User: What chemical problem does a nanobody face on this glutaredoxin domain-containing protein from Gammaproteobacteria?

Target: MADKQYPVTLFSLSWCSFCRAAKQLLTQLEIPFRVFELDQGDFLEPQRQREVRSRLQVLTRSGTLPQLFIGGDSVGGYTDSQAAARDGRLTALLEKHHITTGKP

Starting nanobody: QVQLQESGGGLVQAGGSLRLSCAASGSTSSINGMGWYRQAPGKEREFVAGITSDGYTIYADSVKGRFTISRDNDTVYLQMNSLKPEDTAVYYCAAAVRDPGGGGTVEMYWGQGTQVTVSS

Advisor: It must cover greasy side chains while satisfying the polar groups among them. The target's Trp15, Cys16 and Phe18 lie beside its Ser17 and charged Arg20, and its stretches around Leu65 and Tyr78 offer backbone for hydrogen bonding. All structures and binding changes here are computed, with none confirmed by measurement. Numbering is sequential along each chain, not an antibody scheme.

User: With the starting nanobody as parent, what does I51V+Y56F+R98S do in CDR2 and CDR3?

Advisor: It is predicted to be tolerated, and the parent stays. Binder Phe56 rests against target Arg20 as tyrosine does, so the hydroxyl seems dispensable. Position 51 still only grazes target Trp15, while Ser98 gives up most of the arginine's contact with target Phe18.

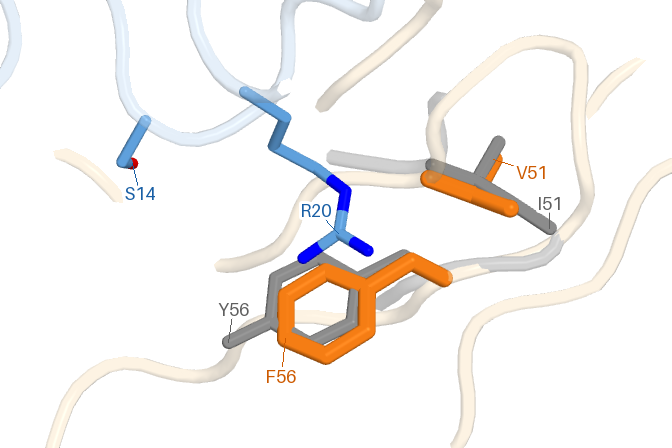
Y56F and I51V near target Ser14 and Arg20, with old side chains gray, new ones orange and target residues blue. Dashes in these pictures mark polar contacts in a single prediction; some don't hold up in repeat predictions, and the text doesn't count them.

User: What about N32Q+T52K, in CDR1 and CDR2?

Advisor: The calculation strongly disfavors it. Lys52 brings a positive charge near target Arg20, where threonine packs, so repulsion is a plausible cause. Binder positions 32 and 53 also lose hydrogen bonds to target Ser17.

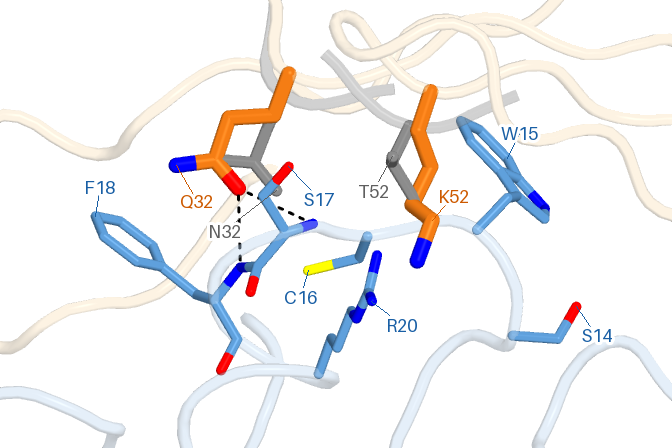
N32Q and T52K beside target Ser17, Phe18 and Arg20.

User: And T52I+I58V, both in CDR2?

Advisor: This pair is predicted to be harmful. Ile52 keeps touching target Trp15, Cys16 and Ser17 but leaves Arg20, and the shorter Val58 largely withdraws from target Ser14. Either loss could matter.

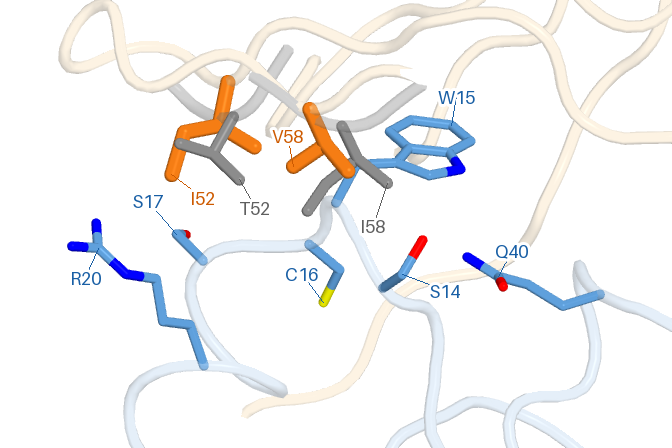
T52I and I58V near target Ser14, Trp15 and Arg20.

User: How does G50A+G103E, in CDR2 and CDR3, fare?

Advisor: It is predicted to be advantageous and becomes the parent. Ala50 adds a methyl against target Trp15, which glycine scarcely reaches. Glu103 forms a salt bridge with target Arg61 and a hydrogen bond with Ser62, keeping backbone bonds to Tyr78 and Thr79, though it approaches the like-charged Asp80. The replacements' separate shares are unknown.

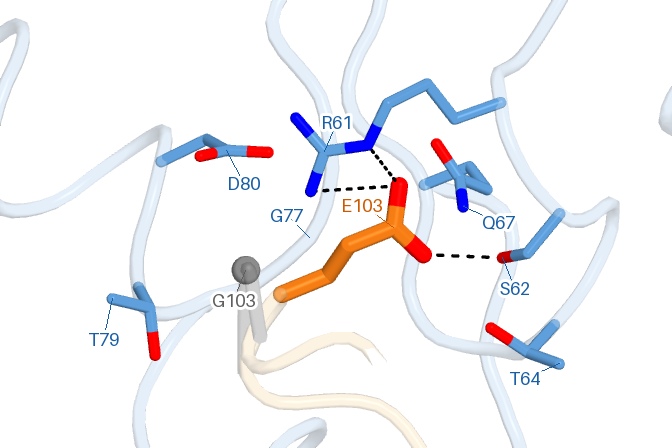
G103E among target Arg61, Ser62, Thr79 and Asp80.

User: What does M34F+E107L do in CDR1 and CDR3?

Advisor: The calculation disfavors it. Both positions only skim the target, before and after. The cost may be indirect, since binder Glu103 loses its bonds to target Arg61 and Ser62, and binder Ile58 comes off target Trp15.

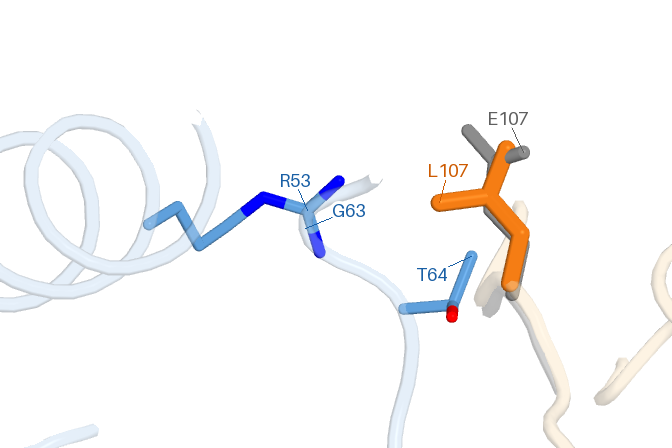
E107L near target Arg53 and Thr64.

User: And M34F+T52D?

Advisor: This variant is predicted to be harmless but no improvement, so the parent stays. Asp52 trades threonine's packing on target Trp15 for a salt bridge with Arg20, perhaps an even exchange. Binder Phe34 remains marginal to the interface.

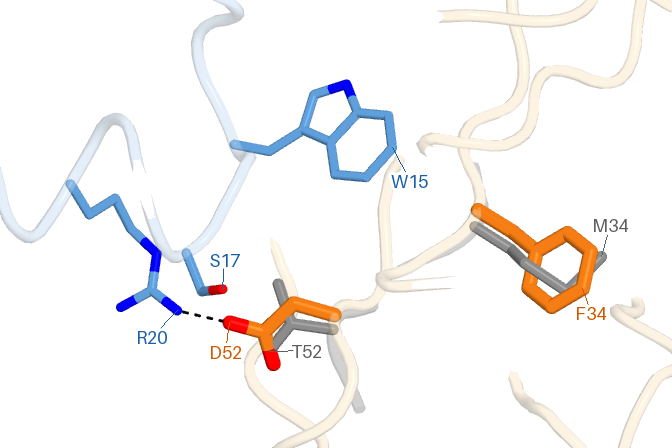
T52D and M34F near target Trp15, Ser17 and Arg20.

User: What about G101K+G104R, within CDR3?

Advisor: It is predicted to be severely damaging, and no reliable binding arrangement emerges. In the parent, Gly101 just brushes target Arg61, while the Gly104 backbone bonds to target Tyr78 and Thr79. Long cationic side chains may disrupt that close approach.

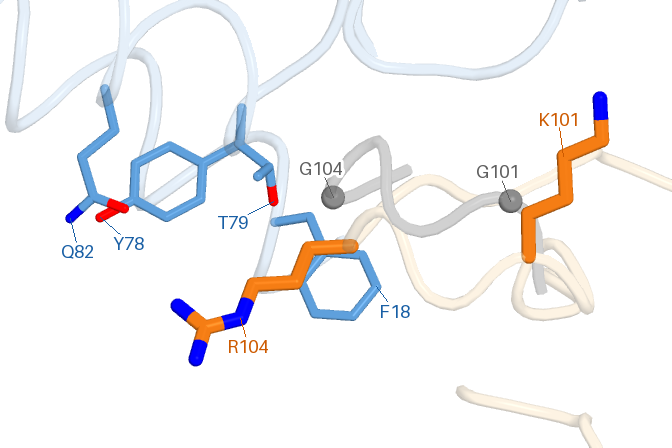
G104R and G101K, with target Phe18, Tyr78 and Thr79.

User: How about M34I+A50D?

Advisor: This is strongly disfavored by the calculation, which cannot place the binder with confidence. Replacing the Ala50 methyl would press a carboxylate against target Trp15, probably a costly burial of charge. The part played by binder Ile34 is unresolved.

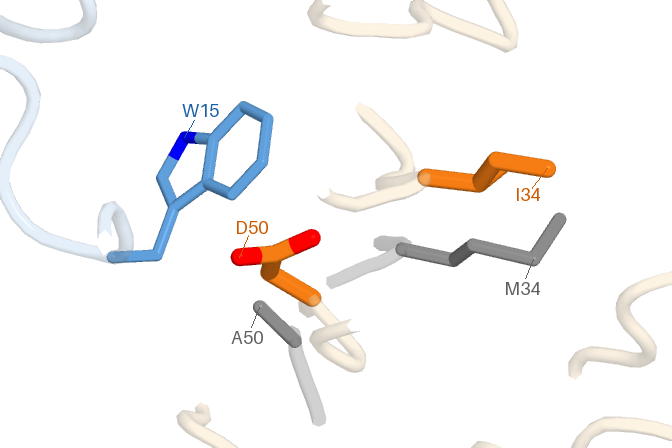
A50D and M34I, with target Trp15.

User: What happens with Y56G+D99E+E103G?

Advisor: It is predicted to be very harmful. Gly56 has no ring to lay against target Arg20. Gly103 retains backbone bonds but gives up the side-chain links to target Arg61 and Ser62. Glu99 touches target Thr64 just as aspartate does, making the glycines the likelier causes.

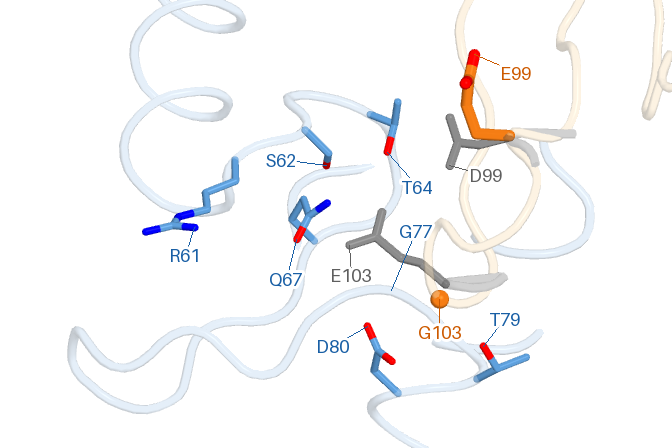
E103G and D99E near target Arg61, Ser62 and Thr64.

User: And G33E+G35K, in CDR1?

Advisor: The pair is predicted to be highly damaging, leaving the binding geometry uncertain. Both parent glycines lie at the edge of target Trp15, where long charged side chains may lack room and access to water.

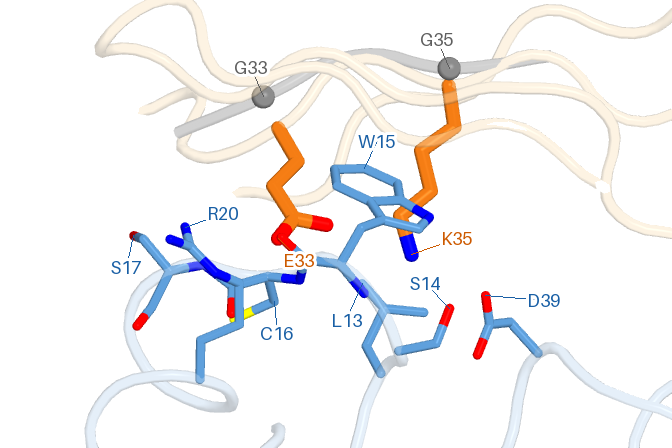
G33E and G35K laid onto the parent's pose, near target Trp15, Arg20 and Asp39.

User: What does G33L+G104A do?

Advisor: The calculation strongly disfavors it and finds no dependable pose. Leu33 may crowd target Trp15, or even a methyl at binder position 104 may disturb the backbone bonds to target Tyr78 and Thr79. The variant cannot separate these explanations.

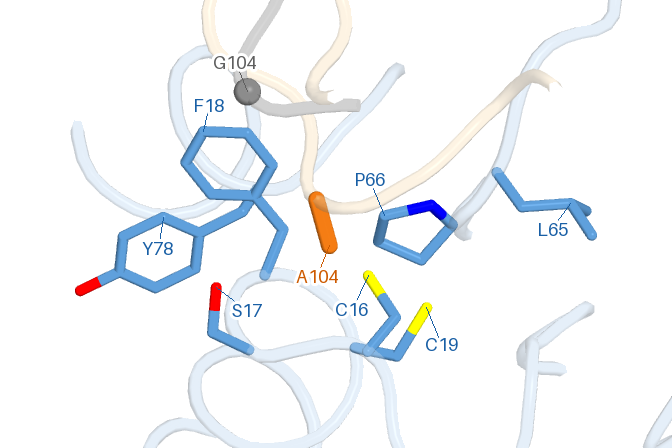
G104A laid onto the parent's pose, near target Phe18, Pro66 and Tyr78.

User: How does T52D+I58P+G102K fare?

Advisor: It is predicted to be helpful and becomes the parent. Here Asp52 keeps threonine's contact with target Trp15 while adding hydrogen bonds to Ser17 and a salt bridge to Arg20. Pro58 preserves packing on target Trp15, and binder Tyr56 joins it. In CDR3, Lys102 meets target Ser62, whereas glycine only brushes Thr79, and binder Glu103 loses its links to target Arg61 and Ser62. Since T52D also appears in a neutral variant, its value may depend on its companions.

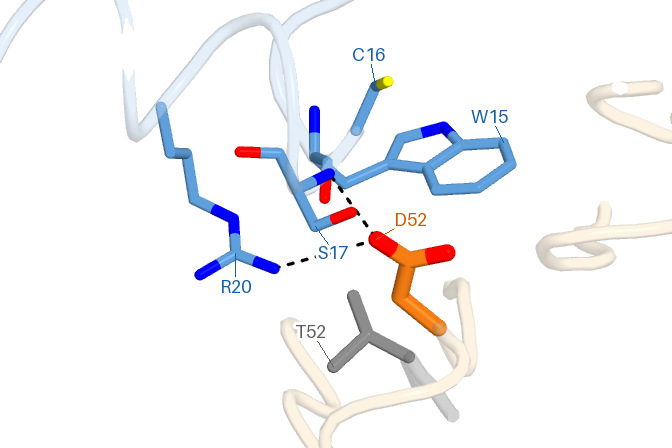
T52D beside target Trp15, Cys16, Ser17 and Arg20.

User: What about T28I+M34F, both in CDR1?

Advisor: The calculation favors it, making it the new parent. Direct contacts do not explain why: position 28 has no lasting target contact, and 34 still only grazes target Trp15. Elsewhere, binder Met108 gains contacts with target Arg53 and Leu65, while binder Pro58 leaves Trp15. M34F also occurs in unimproved variants, so it cannot take the credit alone.

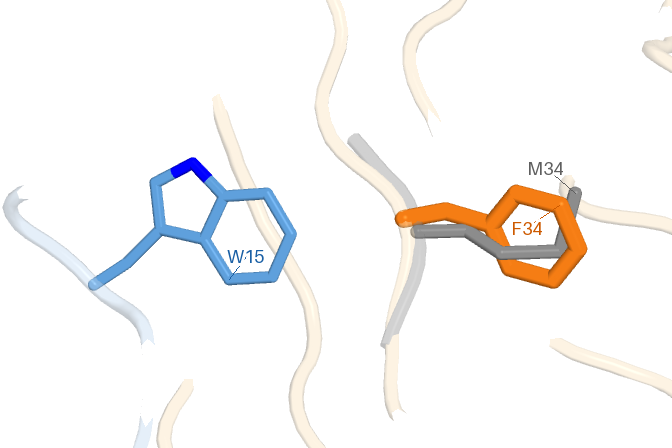
M34F near target Trp15.

User: And A96M+G104E+T105M, all in CDR3?

Advisor: This variant is predicted to be very damaging. Met96 extends alanine's contact from target Trp15 to Leu13, but Glu104 loses glycine's backbone bond to target Tyr78 and lies against the nonpolar Phe18. Met105 loses threonine's hydrogen bond to target Thr64 and its packing on Leu65. The loop's polar fit probably outweighs the added packing.

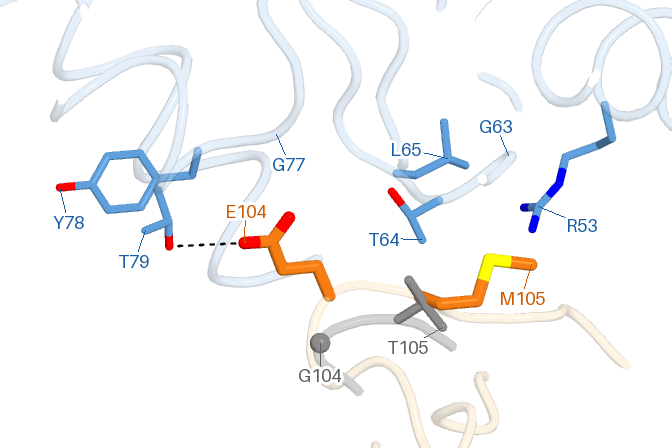
T105M and G104E near target Thr64, Leu65 and Tyr78, with the parent laid onto the new pose.

User: What does G33A+G35W+I51R do?

Advisor: It is disfavored by the calculation. Unlike glycine, Trp35 packs against target Leu13, Trp15 and Asp39, also hydrogen bonding to Asp39. However, the binder's framework Tyr37 loses its original bonds to target Trp15 and Asp39, suggesting that the new ring displaces it. Ala33 stays marginal, and Arg51 loses isoleucine's faint target contact.

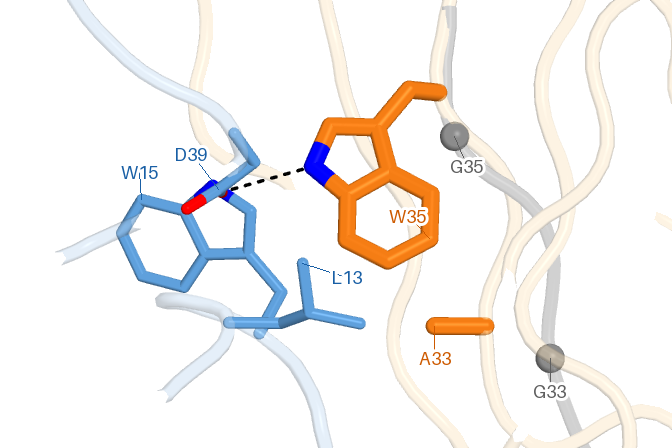
G35W and G33A near target Leu13, Trp15 and Asp39.

User: How about A50S+Y56E?

Advisor: The pair is predicted to be harmful. Ser50 still sits against target Trp15, but Glu56 abandons tyrosine's packing on target Trp15 and Arg20. No steady salt bridge replaces it, so a ring seems to suit this spot better than a negative charge.

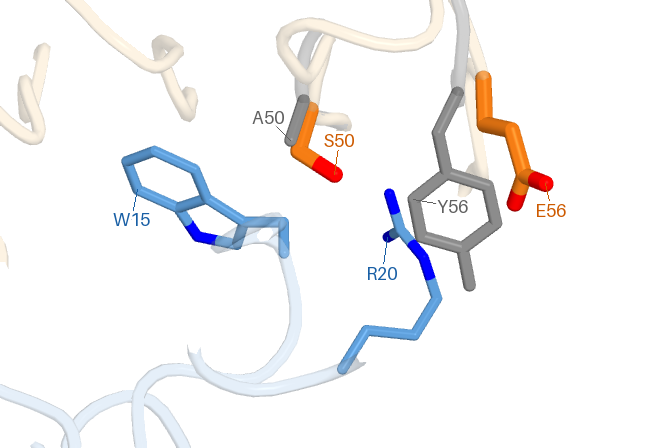
A50S and Y56E near target Trp15 and Arg20.

User: And G33A+I51L?

Advisor: The calculation strongly disfavors it. Ala33 now presses on target Trp15, Leu51 loses its slight contact there, and binder Asp52 loses packing on target Trp15 and Cys16 and a hydrogen bond to Ser17. Either replacement could be shifting CDR2.

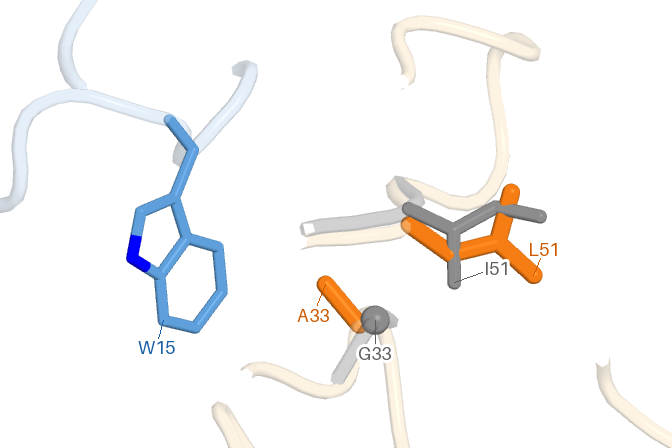
G33A and I51L near target Trp15.

User: Which design is best overall?

Advisor: It is the current parent, carrying T28I+M34F+G50A+T52D+I58P+G102K+G103E. Its modelled interface is confident, and it is predicted to bind far better than the start.

Final nanobody: QVQLQESGGGLVQAGGSLRLSCAASGSISSINGFGWYRQAPGKEREFVAAIDSDGYTPYADSVKGRFTISRDNDTVYLQMNSLKPEDTAVYYCAAAVRDPGKEGTVEMYWGQGTQVTVSS

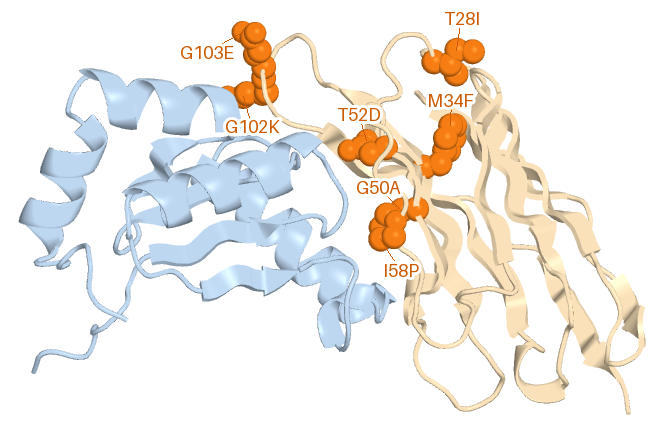
The final complex, with the target pale blue, the binder pale orange and side chains differing from the start as orange spheres.

User: What does this target want from a binder?

Advisor: The predictions favor a close wrap around target Trp15, with small binder residues at 50 and 96 and aromatics at 37, 47 and 56. Beside it, binder Asp52 and Asp54 pair with target Arg20, and Asp52 also bonds to Ser17. In CDR3, the favored arrangement has the backbones of Gly104 and Val106 bonding to target Tyr78 and Leu65, the Val106 side chain covering target Cys16 and Phe18, and Thr105 bonding to target Thr64.

The predictions argue against positive charge at binder position 52, a carboxylate at 50 and losing the ring at 56. Every variant that replaces binder Gly33, Gly35 or Gly104 is disfavored too. These replacements always come with others, so the lesson is an inference: keep those positions small, and avoid bulk that displaces existing hydrogen bonds.